# Editing a nanobody against a stress-response A/B barrel protein

The target is a stress-response A/B barrel domain-containing protein from Dikarya.

Target sequence: MTVVHTVLLRFKEDAGADQVKMAIADLLDLKVKCVRADTKQPYMQVTSGGKDNSVEGLRVQQGFQYAFVMEFESTADRDYYAKSDPAHQAYVKTYMPIFEKVIVFDYSKMEF

Starting nanobody (VHH), numbered sequentially along the chain: EVQLVESGGGLVQAGGSLRLSCVASGILLGLGMSAWYRQPPGNERDWVATILHGVGVSADSVKGRFTVSRDNAKNTLYLQMNSLEPEDTATYYCWDNLSDIWGQGTLVTVSS

Predicted structure:
């Protein structure tokens, strides 16, 4: 029961280019830093992501710049990531001040 | 209809505590960032705290005293305010990042 966790991000206009690069790198590094509390083993994969290069402009008002796609083997792992994981919490605490907009969209693969 | 409705404000003595609530309808707070702002009498609206994925970040002026939290099952944002000071007197507003919707505000008055 794979859960796909998709994040779209827009950074504040005044965020430094180096801060943005670090925020992206540290987000990608969560695949090794996020571990289950009991086993201390990684449980999350970062399977896709990148900078927006769309040409239609349908993202107009929101201005999202980056997408990141993570996968979890279970809803329990996704819930732990979202609510409790200390590496994820530290990431959010460090970088949320430079986020302008964030949207999170989760789904189970091919479930409509 | 989309609404954010704050409650829990009132008159409190310095050193006291209050818990503010913001109930959302027509939108889901859990999809992105939610925040509290406050507007002191005769002043601009100031950022107080923001929450994303169960992680809250607070302004320096309230760090250690105010805690933001969110109950996604109840679609409700909270602000626990401890060790209140007269400078905390303001109208407190709930804000949803994705929808850019504000509540009507709830007044907090801290007497010395």
């Amino acid at each position: 029961m794979t859960v796909v966790h998709t994040v779209l991000l827009r950074f504040k206009e005044d965020a430094g280019a180096d801060q943005v690069k670090m925020a992206i790198a540290d987000l990608l590094d969560l695949k090794v830093k996020c571990v289950r509390a009991d086993t201390k083993q990684p449980y999350m994969q970062v399977t896709s992501g990148g900078k927006d290069n769309s040409v239609e402009g349908l993202r107009v008002q929101q201005g999202f710049q980056y997408a990141f796609v993570m996968e979890f083997e279970s809803t329990a792992d996704r819930d732990y990531y979202a609510k409790s994981d200390p590496a994820h919490q530290a990431y959010v605490k460090t970088y949320m001040p430079i986020f302008e907009k964030v949207i999170v969209f989760d789904y189970s693969k091919m479930e409509f | 209809e989309v609404q954010l409705v704050e409650s829990g404000g009132g008159l409190v003595q310095a050193g006291g505590s209050l818990r503010l609530s913001c109930v959302a309808s027509g939108i889901l707070l859990g999809l992105g960032m939610s925040a509290w702002y406050r507007q002191p009498p005769g002043n601009e609206r100031d950022w107080v705290a923001t929450i994303l994925h169960g992680v809250g970040v607070s302004a320096d002026s309230v760090k250690g005293r105010f805690t933001v939290s969110r109950d996604n099952a109840k679609n409700t944002l909270y602000l626990q305010m401890n060790s209140l000071e007269p400078e905390d007197t303001a109208t407190y507003y709930c804000w949803d990042n994705l929808s850019d919707i504000w509540g009507q505000g709830t007044l907090v008055t801290v007497s010395s």

All structures and changes in binding described here come from computation, not experiment.

## Round 1: position 31

The edit is L to V at binder position 31, in CDR1, and predicted affinity is essentially unchanged. Both residues make a backbone-to-backbone hydrogen bond with target V104. That bond uses no side-chain atoms, which probably explains why a shorter hydrophobic residue is tolerated. The starting design remains the incumbent, the best design so far.

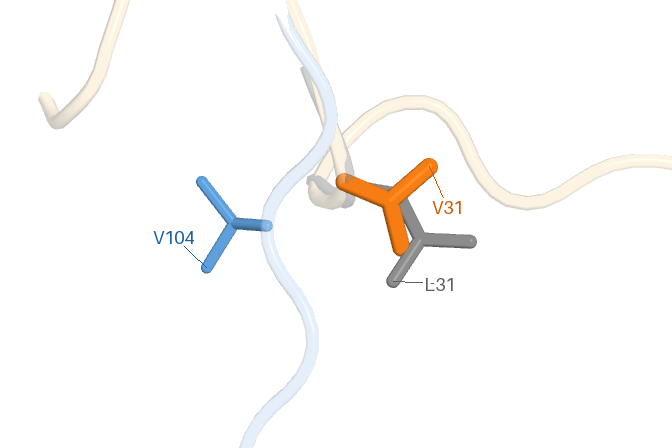
L to V at position 31, with the old side chain in gray, the new one in orange and target V104 in blue. These views use one predicted model apiece and draw its polar contacts as dashes; a bond that most other predictions lack is treated as absent in the text.

## Round 2: position 54

With G to S at position 54, in CDR2, predicted affinity rises. Glycine only grazes target A82, whereas serine hydrogen-bonds to target Q89 and to the backbone of target K83. A small polar side chain seems well matched to these partners, enough to outweigh the loss of packing between binder H53 and target V104. S54 is carried forward.

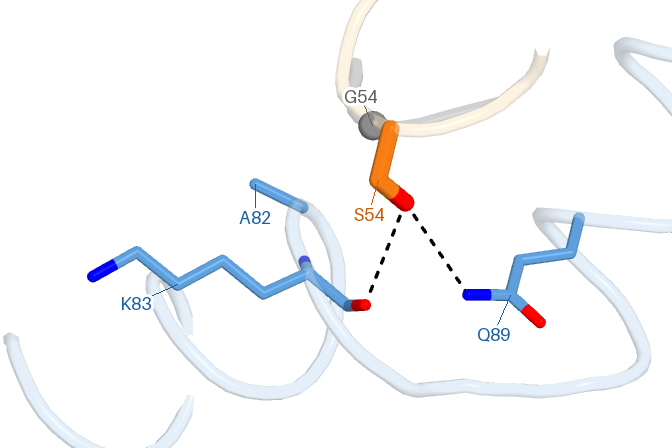
G to S at position 54, with target A82, K83 and Q89.

## Round 3: positions 33, 54 and 55

This round combines M to K at position 33 in CDR1 with S to E at position 54 and V to M at position 55 in CDR2. The modelled interaction gets much weaker.

In the incumbent, M33 rests against target M96, F99 and V102, S54 supplies its hydrogen bonds, and V55 lies against target Q89, V92 and K93. The variant cannot be placed reliably, so its contacts are unknown. A lysine charge in a hydrophobic patch is a plausible cost, but the edits cannot be separated. None is kept.

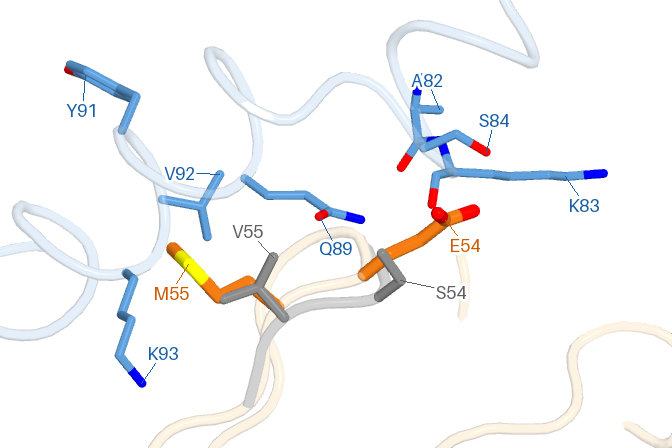
V to M at position 55 and S to E at position 54, laid onto the incumbent's pose near target K83, Q89, V92 and K93.

## Round 4: positions 33, 55 and 56

The edits are M to L at position 33, V to T at position 55 and G to N at position 56. Predicted affinity falls sharply, and the incumbent stays.

No dependable binding geometry emerges. Branched leucine may fit target M96, F99 and V102 less well than flexible methionine, and threonine brings a hydroxyl to a packing position. Asparagine adds bulk in CDR2 where glycine only skims target K93 and M96. Any of these could contribute.

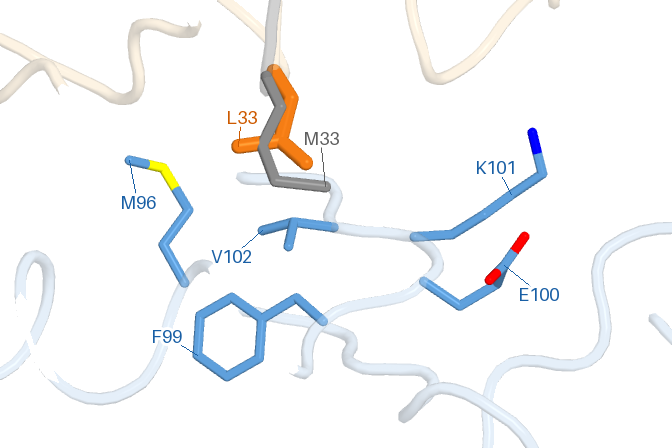
M to L at position 33, with target M96, F99, E100, K101 and V102.

## Round 5: positions 55, 57 and 98

V to S at position 55 and V to M at position 57, in CDR2, accompany L to Q at position 98, in CDR3. The result is a large fall in predicted affinity.

All three original side chains provide packing: V55 against the target helix around V92, V57 against target M96, and L98 against target F64 and I103. Making two of them polar may remove useful hydrophobic surface, although the variant's placement is too uncertain to confirm this. The edits are dropped.

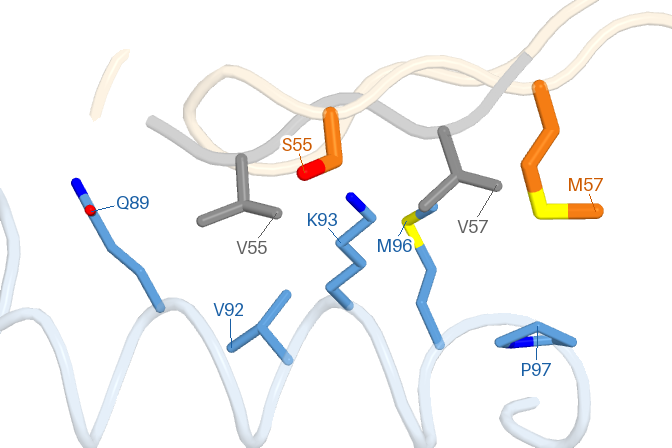
V to S at position 55 and V to M at position 57, with target Q89, V92, K93, M96 and P97.

## Round 6: position 56

After G to V at position 56, the modelled interaction gets weaker. Valine, like glycine, makes only glancing contact with target K93 and M96, so the contacts do not explain the loss. CDR2 may need a backbone shape that glycine adopts more easily. G56 stays.

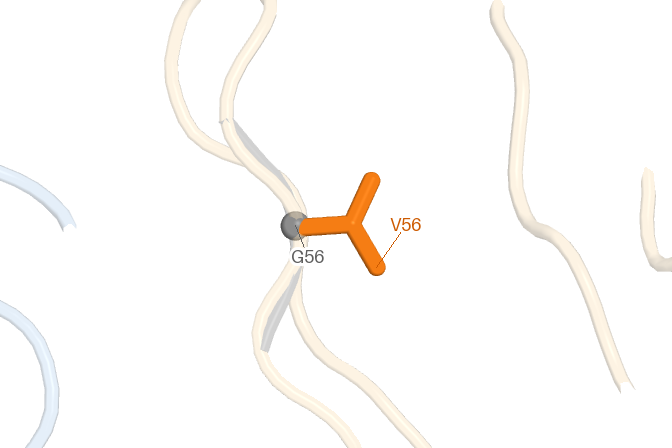
G to V at position 56, with no target residue close enough to be drawn.

## Round 7: positions 51, 55 and 98

Here the edits are I to M at position 51, V to R at position 55 and L to V at position 98. Predicted affinity drops steeply, leaving the incumbent in place.

Binder I51, in CDR2, hardly reaches target M96, while V55 and L98 both sit against the target. The variant has no trustworthy pose. A long, positive arginine near target K93 could be unfavorable, but this round does not isolate it.

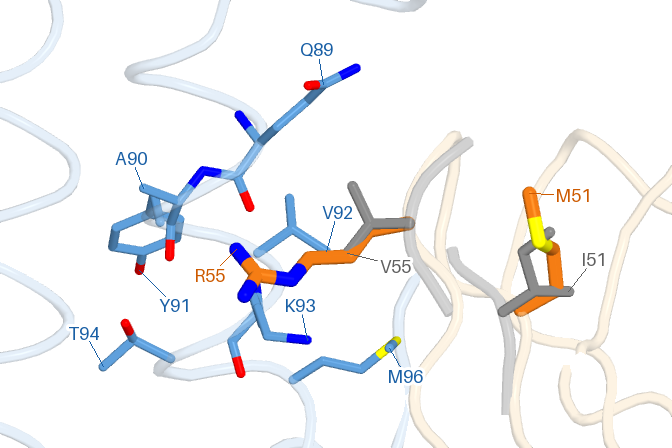
V to R at position 55 and I to M at position 51, laid onto the incumbent's pose near target Q89, V92, K93 and M96.

## Round 8: positions 30, 34 and 57

G to S at position 30 and S to M at position 34, both in CDR1, come with V to D at position 57. The modelled interaction weakens, and none is kept.

Positions 30 and 34 have no consistent target contact before or after. Aspartate at 57 gives up valine's packing and merely brushes target M96 and P97, nonpolar neighbors that offer little to a charge. The backbone bond between binder L31 and target V104 also disappears, perhaps because the CDR1 edits shift the loop.

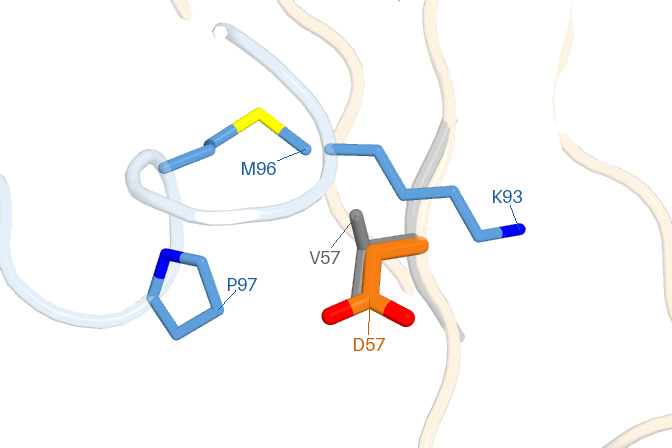
V to D at position 57, with target K93, M96 and P97.

## Round 9: position 32

Changing G to E at position 32, in CDR1, lowers predicted affinity greatly. Glycine lightly contacts target V102, and the glutamate variant finds no convincing pose. There may be no room for a large, charged side chain so near the target strand. The incumbent keeps G32.

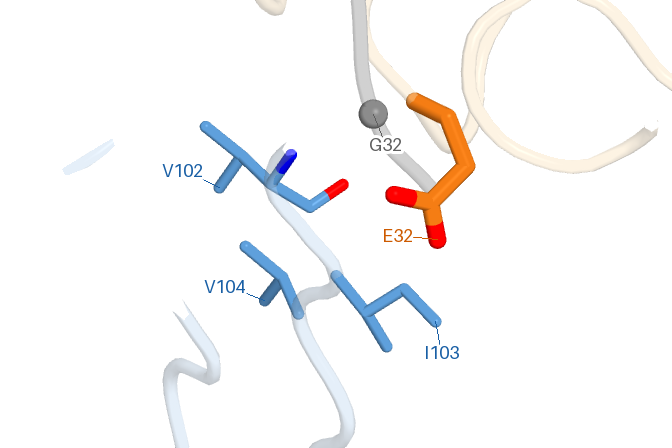
G to E at position 32, with target V102, I103 and V104.

## Round 10: position 50

The edit is T to F at position 50, in CDR2, and the modelled interaction becomes far weaker. In the incumbent, threonine has only marginal contact with target M96. The variant's geometry is uncertain, but the ring may crowd the interface or the binder's own loops. T50 stays.

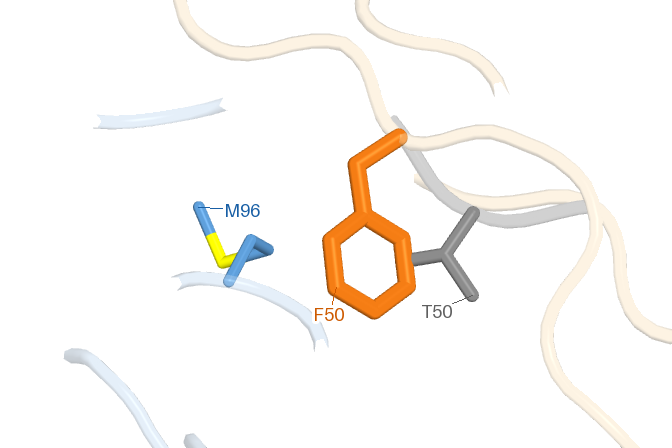
T to F at position 50, with target M96.

## Round 11: position 100

With D to Y at binder position 100, in CDR3, predicted affinity falls. Aspartate scarcely meets target K101, whereas tyrosine hydrogen-bonds to it and lies against it, and binder M33 gains contact with it too. These added contacts do not explain the result. Losing a negative charge near the lysine might cost more than they return. D100 is retained.

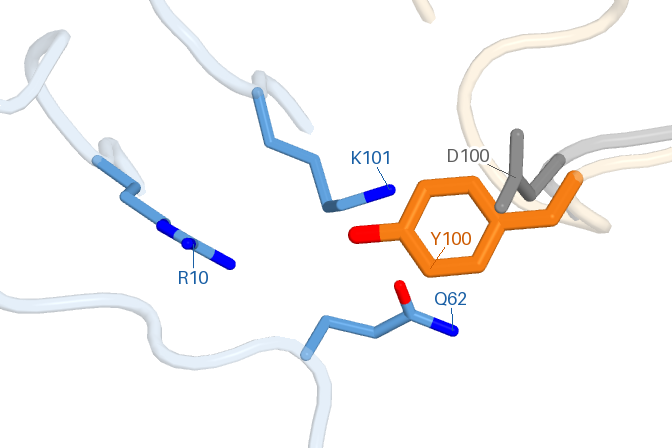
D to Y at position 100, with target R10, Q62 and K101.

## Round 12: position 97

N to L at position 97, in CDR3, makes the modelled interaction much weaker. Asparagine hydrogen-bonds to the backbone of target E100 and V102, and meets target K101 through packing and a backbone hydrogen bond. Leucine is similar in size, but its side chain cannot form hydrogen bonds, a likely reason the variant has no reliable placement. N97 stays.

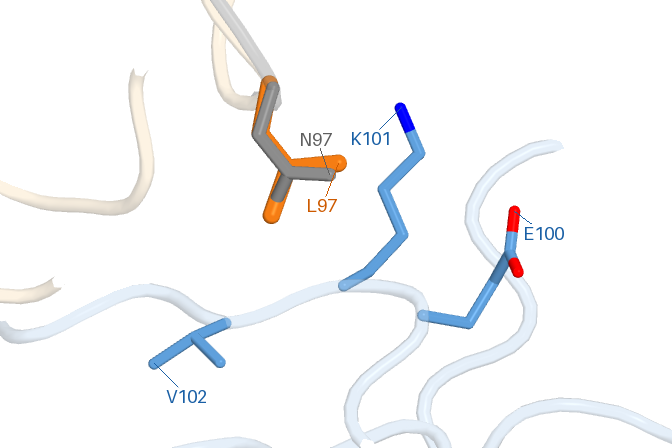
N to L at position 97, laid onto the incumbent's pose beside target E100, K101 and V102.

## Round 13: positions 31, 52 and 98

This round combines L to V at position 31, L to F at position 52 and L to V at position 98. Predicted affinity rises, and all three enter the incumbent.

In CDR2, F52 keeps leucine's contacts with target V92, M96 and F99 and extends to V102 and V104. Binder V31 retains its backbone bond and adds packing against target I103, while binder V98 keeps target I103 but loses F64. The ring plausibly fills the hydrophobic surface between helix and strand more completely. The position 31 edit was neutral alone in round 1, but no variant isolates either of the others.

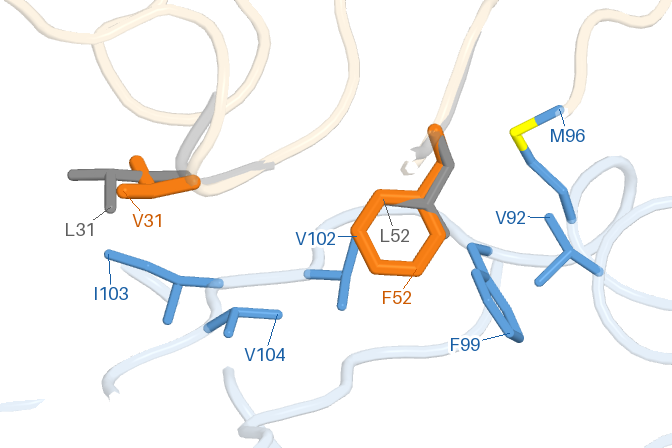
L to F at position 52 and L to V at position 31, with target V92, M96, F99, V102, I103 and V104.

## Round 14: positions 31, 53 and 97

The edits are V to L at position 31, H to Y at position 53 and N to Q at position 97. The modelled interaction gets weaker, so the incumbent stands.

Binder L31 keeps its backbone bond but loses target I103. In CDR2, H53 contacts only target H88, while Y53 also reaches target H5, A82 and V92 and hydrogen-bonds to H5. Binder Q97 still touches target K101 and bonds to the V102 backbone, but loses the hydrogen bonds to E100 and K101. The losses at 31 and 97 may outweigh the new contacts at 53.

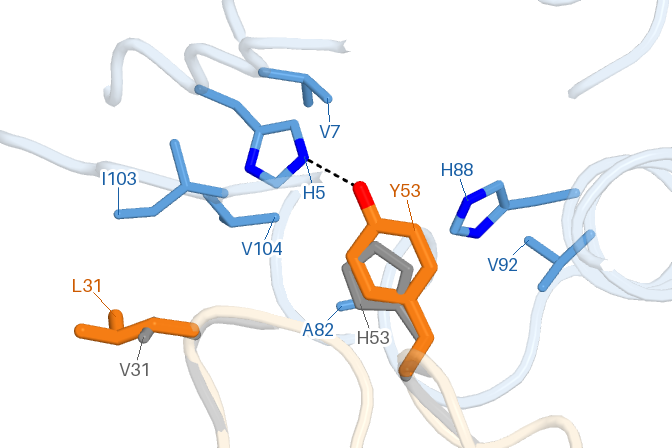
H to Y at position 53 and V to L at position 31, with target H5, A82, H88, V92, I103 and V104.

## Round 15: position 53

On its own, H to Y at position 53 raises predicted affinity. Tyrosine keeps the contact with target H88, adds packing against target H5, A82, V92 and V104, and hydrogen-bonds to H5. A larger ring with a polar tip appears to suit this partly polar site. The result points to the edit at 31, at 97 or both as the cost in round 14. Y53 joins the incumbent.

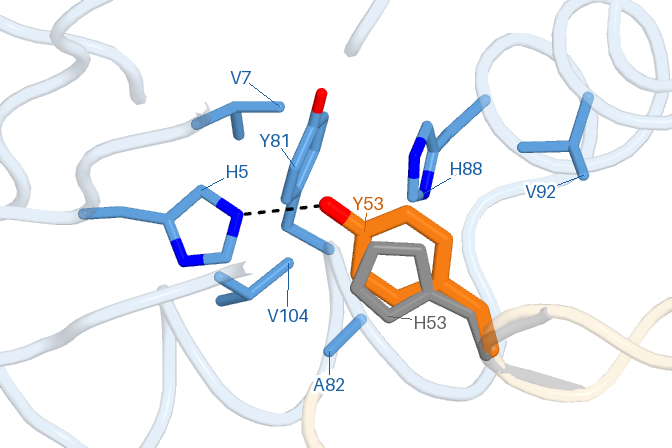
H to Y at position 53, with target H5, V7, Y81, A82, H88, V92 and V104.

## Round 16: position 54

After S to F at position 54, predicted affinity falls a long way. Phenylalanine rests against target K83 but loses serine's hydrogen bonds to the K83 backbone and Q89.

Elsewhere, binder V31 loses both target I103 and its backbone bond to V104, and binder M33 loses target M96. New packing of binder T50 against target M96 and a salt bridge from binder D100 to target K101 do not compensate. The bulky ring probably shifts the whole binder. S54 stays.

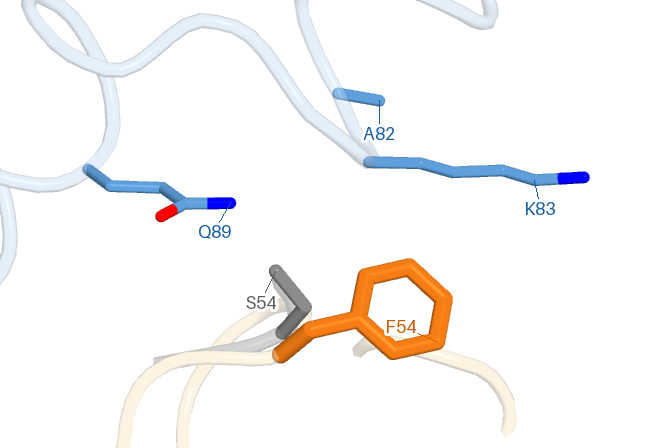
S to F at position 54, with target A82, K83 and Q89.

## The best design and what the predictions favor

The best design is the incumbent from round 15. It carries L to V at position 31, L to F at position 52, H to Y at position 53, G to S at position 54 and L to V at position 98. Its predicted affinity is far above that of the start, and its interface is modelled with confidence.

Final sequence: EVQLVESGGGLVQAGGSLRLSCVASGILLGVGMSAWYRQPPGNERDWVATIFYSVGVSADSVKGRFTVSRDNAKNTLYLQMNSLEPEDTATYYCWDNVSDIWGQGTLVTVSS

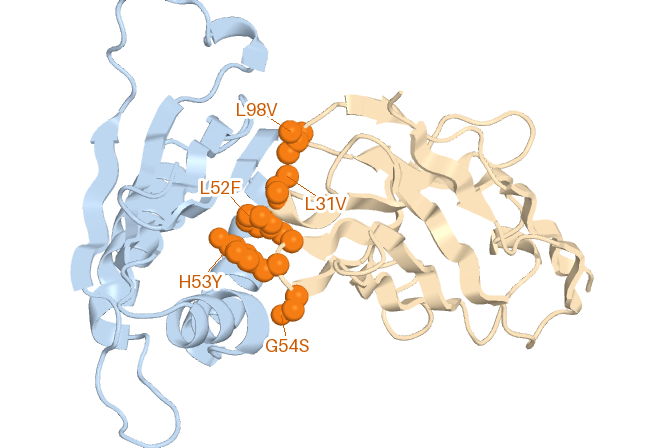
The whole final complex, with the target in pale blue, the binder in pale orange and side chains that differ from the start as orange spheres.

The predictions favor hydrophobic cover over target V92, M96, F99 and V102 to V104. Binder M33 and aromatic F52 occupy the center, with valines at 55 and 57 against the helix and at 31 and 98 against target I103. Around this patch they favor well-placed hydrogen bonds: from the backbone at 31 to target V104, from tyrosine at 53 to target H5, from a small serine at 54 to target K83 and Q89, and from asparagine at 97 to target E100 through V102.

The single edits argue against replacing the glycines at 32 and 56 with larger residues, putting bulky rings at 50 or 54, making 97 nonpolar, or trading aspartate at 100 for tyrosine. Charged or polar residues at 33, 55 and 57 also look unfavorable, though that evidence comes only from combined edits. Extra contacts alone do not ensure higher predicted affinity, and added packing fares best when the existing hydrogen bonds survive.